# Antibody substitutions against a Micrococcus PqqD family protein

A serine at the foot of a helix marked the binding site on the target, a PqqD family protein from Micrococcus (possibly a single domain of it). All structures and changes in binding were computed, and none was checked by experiment.

Target sequence: MTSAELWTVSPTCAWVEIPQDNDVVVMSFADHQPLTLSPVGALIWSVLVEDRTSDESMLDPPLTPLSTGQIITEVAARVCEQPETVSDGVTAFLEQLERAGILSRSAPE

Starting antibody Fv: VH: QVQLQQPGAELVKPGASVKLSCKASGYTSTNLETNWVKQRPGQGLEWIGNIVSNEGWIHYNEKFKNKATLTVDTSSSTAYMQLSSLTSDDSAVYYCANNDNGVIYWGQGTLVTVSA VL: DIVMTQAAPSVPVTPGESVSISCRSSKSFVDRNGQIYLYWFLQRPGQSPQLLIYRVSDRFSGVPDRFSGSGSGTAFTLRISRVEAEDVGVYYCLQENYLHYTFGAGTKLELK

In silico complex, binder last:
Amino acid sequence: MTSAELWTVSPTCAWVEIPQDNDVVVMSFADHQPLTLSPVGALIWSVLVEDRTSDESMLDPPLTPLSTGQIITEVAARVCEQPETVSDGVTAFLEQLERAGILSRSAPE
Amino acid sequence: QVQLQQPGAELVKPGASVKLSCKASGYTSTNLETNWVKQRPGQGLEWIGNIVSNEGWIHYNEKFKNKATLTVDTSSSTAYMQLSSLTSDDSAVYYCANNDNGVIYWGQGTLVTVSA
Amino acid sequence: DIVMTQAAPSVPVTPGESVSISCRSSKSFVDRNGQIYLYWFLQRPGQSPQLLIYRVSDRFSGVPDRFSGSGSGTAFTLRISRVEAEDVGVYYCLQENYLHYTFGAGTKLELK
């Protein structure tokens, strides 16, 4: 049994990706002010919301929860850096969005 | 039209800590990105790290990870850098710089002098 | 980390001449939108750095058009046409890769 916790987007949040700029805007029910993520924030967000199912007939697949380590590995690959270079920033981002109610963390089911 | 306000100088004793401030105004991004830069007399610019308000990003140059601590007070639009365990090697001008949507604006710098 | 190299520590110039200052990166830093964040700053003696060029080639507001930036891949150039006495100082390039920043060592522009 692993003690690793998985990150998910809170069901009380909505987001939109702006296709031309790949910007991400997030809004929660508890806060009326939208948050436009920084470029690295938008990249991390794209990792969190990427469809990883193999069922291509599913039109609105559920998000796949990811561990902190999985997110760090994928972000590092996408920015062509070592995991150590991005780990502190990714972790701080995830924890801050958890404090803001945008992300939540849970044990694997 | 970003403006960054920094105190002009700090005189501190070896072994002490100092907390430098950088108050921002006029920025357009929903996140306040503040970078800190060190410059010793006659030397080049050295990036210390940055902090992004609201989304929580904090990142340090490895050289400064045990020297500098970055925080931000979003309500006052003020970023802070604390330098700990000061030595004469820490005597330098410290700039804050704000990246607002790809454009970088600089404060006037704070001269930190570490003297017994 | 991406290393930024400004090979020339100083460049002597006569007013009215044109000069180029080069900056090279150890690897590419193109973001997911195809954008390169490469900056040029001028630091005059006793002053804070001031922005000249951002995004490789975009001139900041109020910067004279005799300053231009170019480059791609790992090689970047700041060109100064018709150099004036007020252009003396140290020129730094800076790269940004997803909020990770690295300065070049600087190139001092000096009058002959």

Numbering is sequential along each chain. Antibody residues are labelled heavy or light, and all others belong to the target.

In the starting model, heavy E55 hydrogen-bonded to the side chain and backbone of that serine, S38. Heavy W57 and light Y98 covered a nonpolar helical surface around V40, while the first light-chain binding loop reached D21 and N22. This design was the initial lead.

## Heavy W57H and light K27N/R32N/L99Y

Heavy W57H with light K27N/R32N/L99Y underperformed severely in silico and gave no reliable complex. Heavy W57 and light L99 had rested against V40, light K27 had bonded to the C80 backbone, and light R32 had reached N22, A42 and L43. With all of these altered, no single cause could be identified.

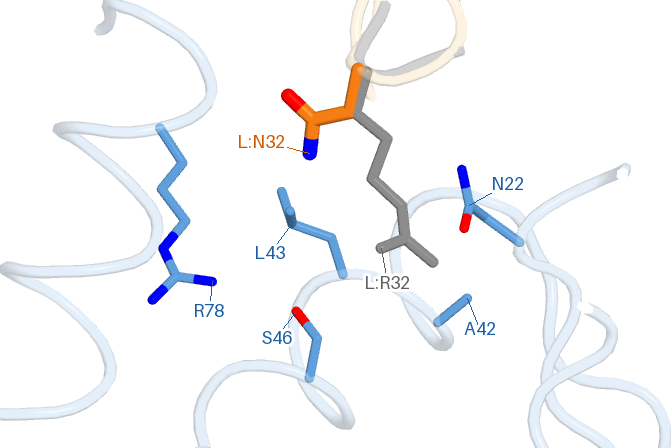
Light R32N is overlaid on the earlier pose near N22, A42 and L43, with the old side chain gray, the new one orange and target residues blue. Each close-up shows one of several predicted models, with close polar atoms joined by dashes; the text goes by what most predictions agree on, which may be fewer bonds.

## Heavy E55Y and light L99T

Heavy E55Y with light L99T was predicted to be very harmful, leaving the binding mode unresolved. Tyrosine removed the carboxylate that had bonded to S38, and threonine shortened the side chain beside V40. Either could have contributed.

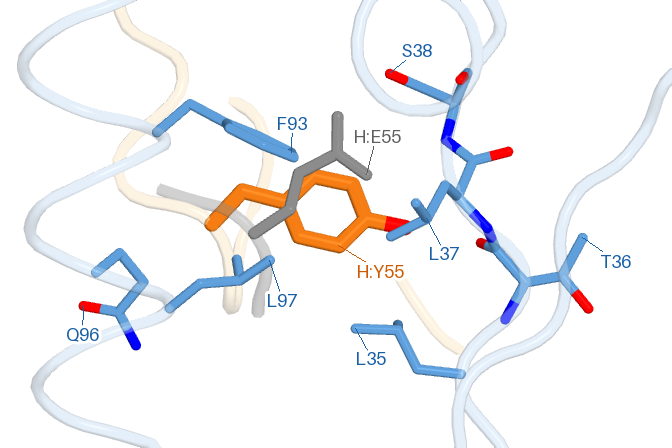
Heavy E55Y is overlaid on the earlier pose near S38 and F93.

## Heavy S29N/T30N

With heavy S29N/T30N, predicted affinity rose, and the variant became the current lead. Heavy T30's hydrogen bond to the T36 backbone disappeared, and heavy N29 only grazed T36. Nearby, heavy N31 gained contact with L35, while light R32 left A42. The benefit may have come from the heavy-chain loop settling differently.

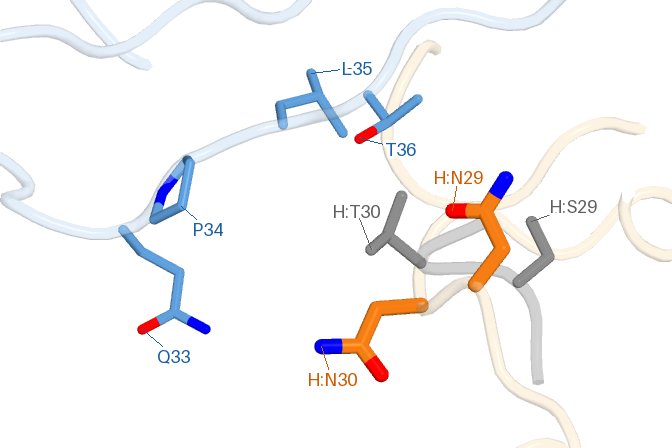
Heavy S29N/T30N is shown beside Q33, P34, L35 and T36.

## Heavy E55L and light K27Y/Y98I/H100S

Predicted affinity fell sharply for heavy E55L with light K27Y/Y98I/H100S, and no dependable pose emerged. Leucine could not reproduce heavy E55's bonds to S38, and light position 98 lost the ring that had covered P39, V40, L43 and V79. Light K27 and H100 had made little or no contact, although their effects were not separated.

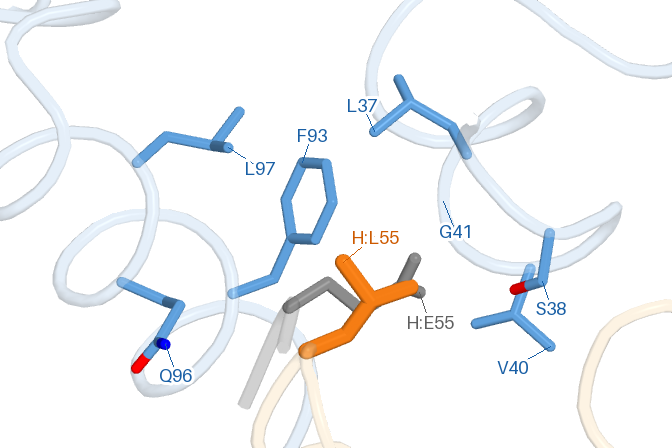
Heavy E55L is shown with L37, S38 and F93.

## Heavy N30T and light F60A

Heavy N30T with light F60A underperformed the current lead by a wide margin in silico. Neither position held the target before or after, although heavy W57 lost contact with I44. The contacts did not explain so large a decline.

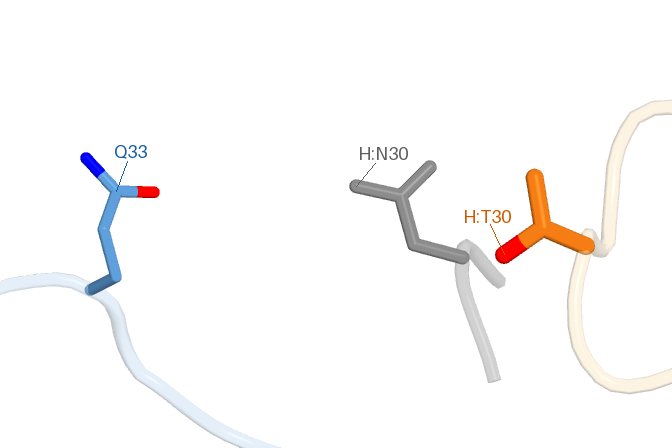
Heavy N30T is shown near Q33.

## Heavy E55D

Heavy E55D was predicted to be harmless, and the lead was retained. Aspartate kept the hydrogen bonds to S38 and the contact with F93, suggesting that a shorter carboxylate could do the same job. Elsewhere, light L99 gained V79 and heavy N31 lost L35.

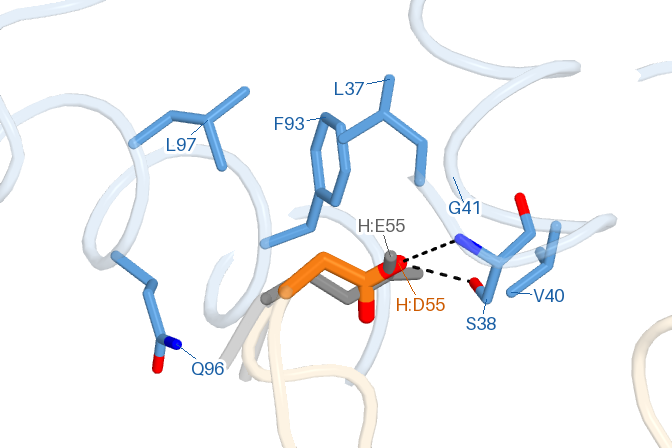
Heavy D55 and the original glutamate are shown beside S38 and F93.

## Heavy N30G

Predicted affinity was lower with heavy N30G. Neither residue engaged the target steadily. Heavy N54 gained hydrogen bonds to T36 and Q96, but heavy N31 left L35. Glycine may have loosened the loop, an indirect effect that the contacts could not establish.

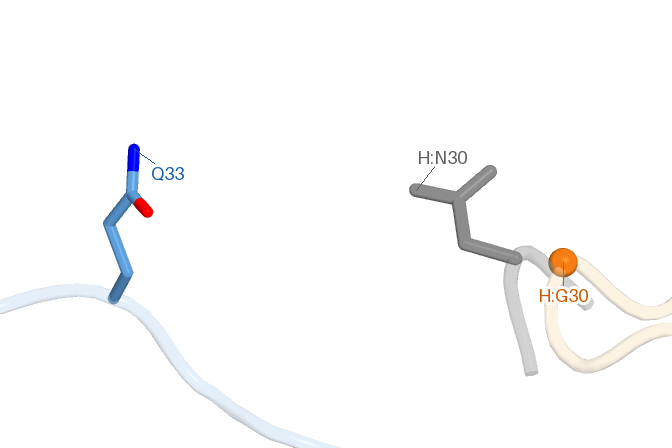
Heavy N30G is shown in the vicinity of Q33.

## Heavy I58V

Heavy I58V underperformed in silico. The smaller side chain gave up a marginal contact with G89. Heavy N31 lost L35 and heavy H59 lost T85, and new interactions around T36 evidently did not compensate. Isoleucine may have helped to position its neighbours.

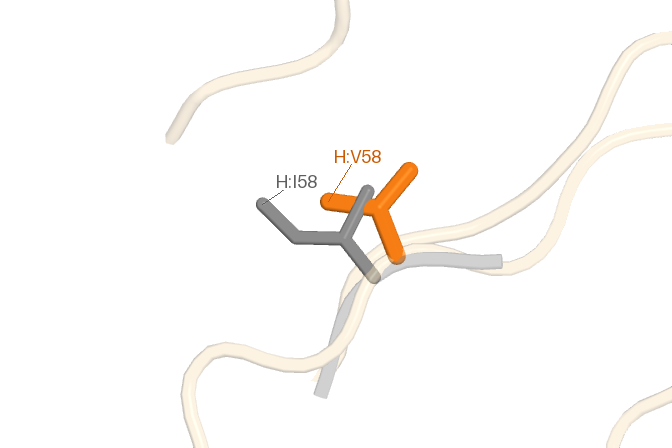
Heavy I58V is shown with the old binder overlaid on the new pose and no target residue close enough to draw.

## Heavy G56T and light Y98I

The pairing of heavy G56T and light Y98I was predicted to be harmful. Threonine added hydrogen bonds to A92 and Q96, which glycine had only brushed. Isoleucine retained P39, V40 and L43 but did not reach V79, while heavy W57 lost I44 and heavy N31 lost L35. Reduced nonpolar coverage plausibly outweighed the new bonds, though neither substitution was tested alone.

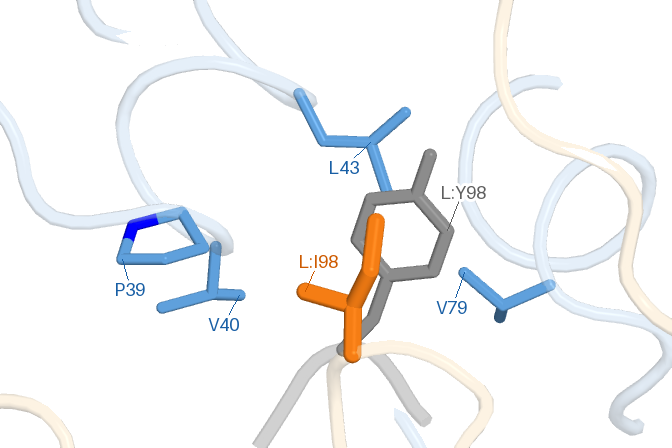
Light Y98I is shown against P39, V40, L43 and V79.

## Heavy E55K

Heavy E55K caused a steep fall in predicted affinity, and the complex could not be placed with confidence. S38 immediately precedes a helix, where exposed backbone amides and the helix dipole generally favor a negative group. Lysine reversed the charge and could not accept hydrogen bonds, which probably removed this anchor.

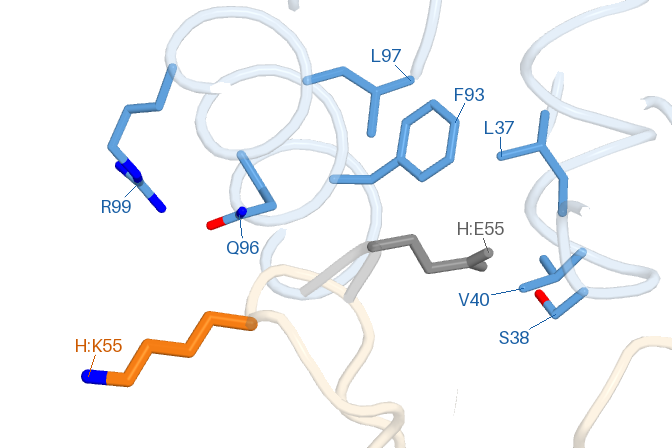
Heavy E55K is superimposed on the earlier pose near L37, S38 and F93.

## Light Y98W

Light Y98W outperformed the current lead in silico and replaced it. Tryptophan kept P39 and L43 and exchanged V40 and V79 for N22. Light L99 picked up V79, and light Y37 replaced light N33 as a hydrogen-bond partner of N22. The broader ring appeared to bridge the helix and the adjacent loop.

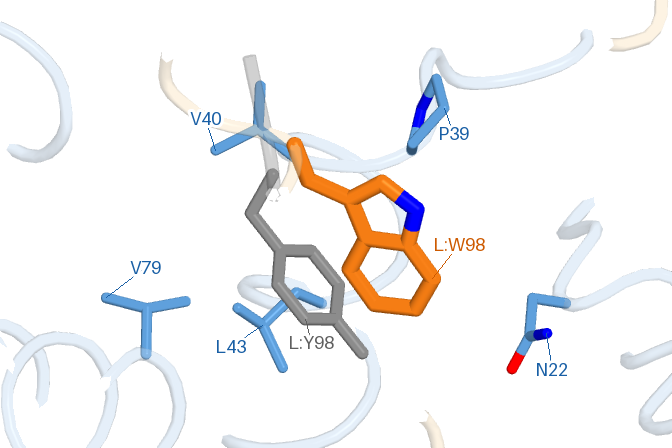
Light Y98W is shown among N22, P39, V40, L43 and V79.

## Heavy E55W

Predicted affinity was far lower for heavy E55W, which yielded no credible pose. Glutamate had fitted against L37 and F93 while bonding to S38. The bulky indole offered nonpolar surface but no substitute for the carboxylate.

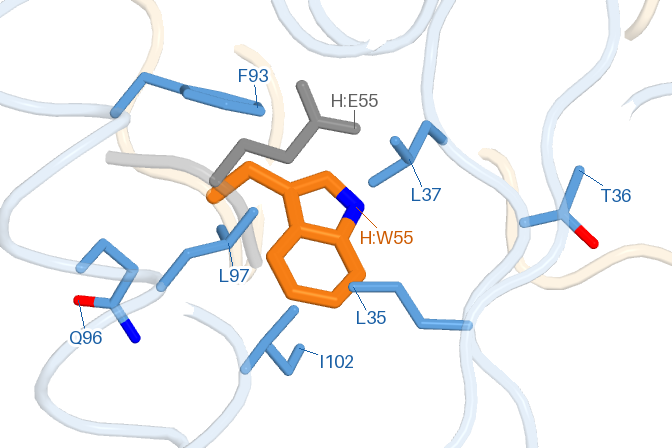
Heavy E55W is placed on the earlier pose near L37, F93 and Q96.

## Light L99D

Light L99D left predicted affinity essentially unchanged and was not carried forward. Leucine had contacted V79, E81 and V86, whereas aspartate only skimmed T85. The pose shifted, adding bonds from heavy N30 to the P34 and T36 backbones and moving light D1 away from the like-charged E81. These adjustments may have offset the lost packing.

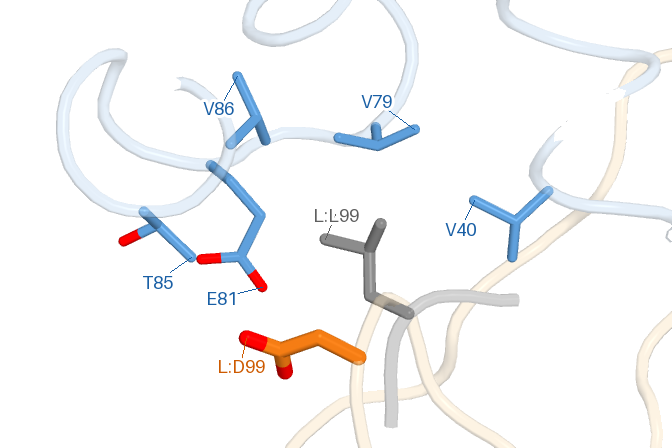
Light L99D is shown near V79, E81, T85 and V86.

## Heavy E33L/N54D/H59Y and light L99Y

Heavy E33L/N54D/H59Y with light L99Y was predicted to be strongly harmful, and its pose remained uncertain. Heavy E33 had lain at the edge of S38 and P39, heavy N54 near L35, Q96 and L97, heavy H59 against T85, and light L99 against V79, E81 and V86. Altered charge or added bulk could each have been responsible.

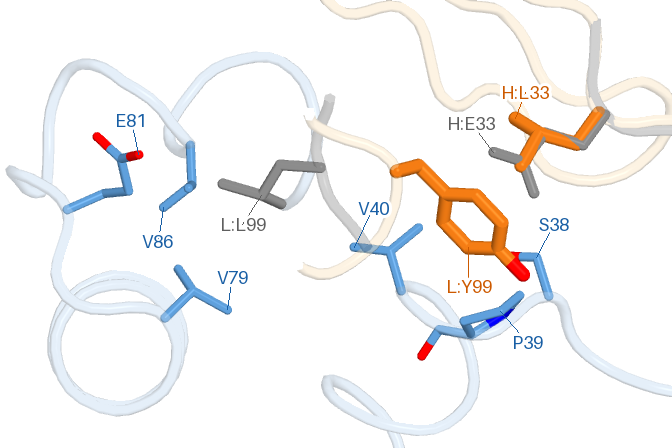
Light L99Y and heavy E33L are overlaid on the earlier pose near S38, P39, V79 and E81.

## Heavy N99R and light N33R/W98Y/Y101R

Heavy N99R with light N33R/W98Y/Y101R was predicted to be helpful, making this variant the current lead. Light R33 formed a salt bridge with D23 and bonded to the I18 backbone, where asparagine had bonded to that of P19. Light R55 gained a salt bridge with D21, and heavy R99 newly contacted P39.

Light Y98 recovered V40 and V79 but gave up N22, while light R101 made no lasting contact. Charge complementarity with the acidic loop was a likely contributor, but no substitution could be credited individually.

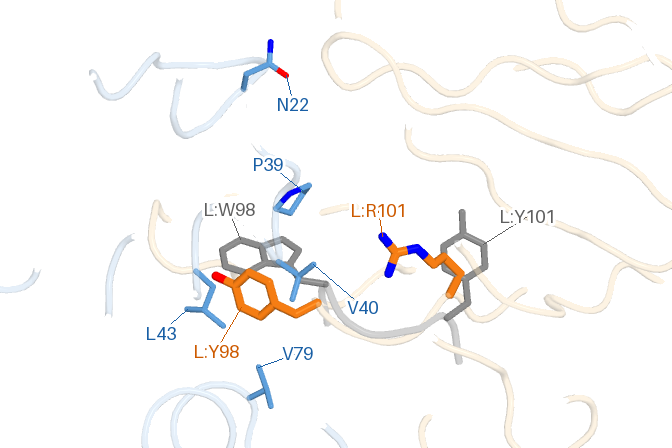
Light W98Y/Y101R is shown with N22, P39, V40, L43 and V79.

## Heavy E55M

With heavy E55M, predicted affinity dropped steeply and no trustworthy complex was obtained. Methionine resembles glutamate in length and flexibility, so the result pointed to the loss of charge and hydrogen bonding at S38 rather than to size.

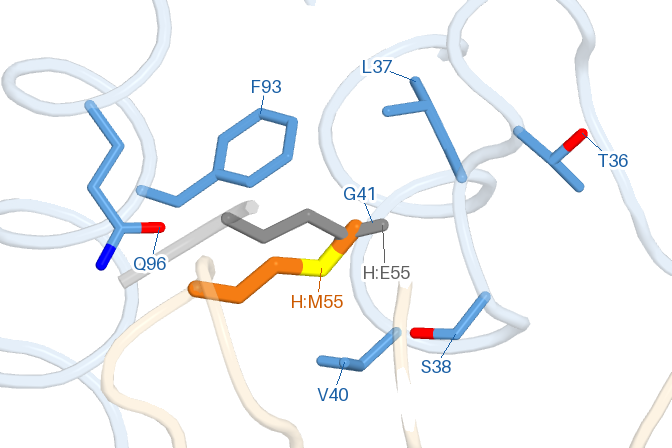
Heavy E55M is shown beside L37, S38 and F93.

## Heavy E33M

Heavy E33M underperformed greatly in silico. Methionine packed against S38 and P39, which glutamate had scarcely reached, and new hydrogen bonds appeared elsewhere, while heavy N31 lost L35 and light L99 lost V86. These changes did not account for the size of the decline. The carboxylate may have served an electrostatic or structural role.

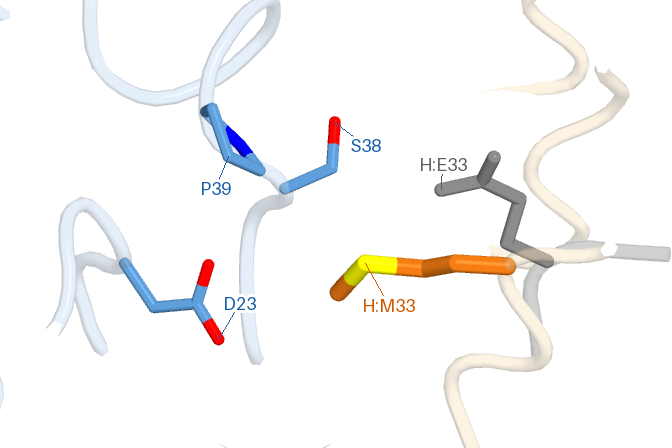
Heavy E33M is shown near D23, S38 and P39.

## Final design and target preferences

The best design carried heavy S29N/T30N/N99R and light N33R/Y101R, with light Y98 restored. Its predicted affinity was far higher than that of the starting antibody, and its interface was modelled with confidence.

Final sequences: VH: QVQLQQPGAELVKPGASVKLSCKASGYTNNNLETNWVKQRPGQGLEWIGNIVSNEGWIHYNEKFKNKATLTVDTSSSTAYMQLSSLTSDDSAVYYCANRDNGVIYWGQGTLVTVSA VL: DIVMTQAAPSVPVTPGESVSISCRSSKSFVDRRGQIYLYWFLQRPGQSPQLLIYRVSDRFSGVPDRFSGSGSGTAFTLRISRVEAEDVGVYYCLQENYLHRTFGAGTKLELK

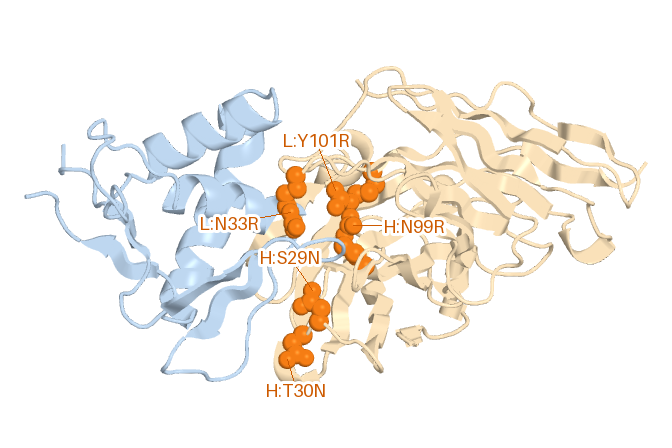
The final complex is shown with the target pale blue, the binder pale orange and side chains that differ from the start as orange spheres.

The predictions favored a carboxylate, glutamate or aspartate, at heavy position 55 to bond with S38. They also favored aromatic coverage of the helical surface, with heavy W57 against V40, I44, G89 and V90, and tyrosine or tryptophan at light position 98 against P39 and L43. In the final model, light R32, R33 and R55 supplied positive charge to the acidic patch of E17, D21 and D23, while heavy N31 held L35 and T36. Light position 99 tolerated aspartate in place of leucine.

The predictions argued against basic, aromatic or aliphatic residues at heavy position 55, methionine in place of heavy E33, and trimming heavy N30 or I58. Those last positions mattered despite little direct contact, and added hydrogen bonds alone were an unreliable guide to predicted affinity.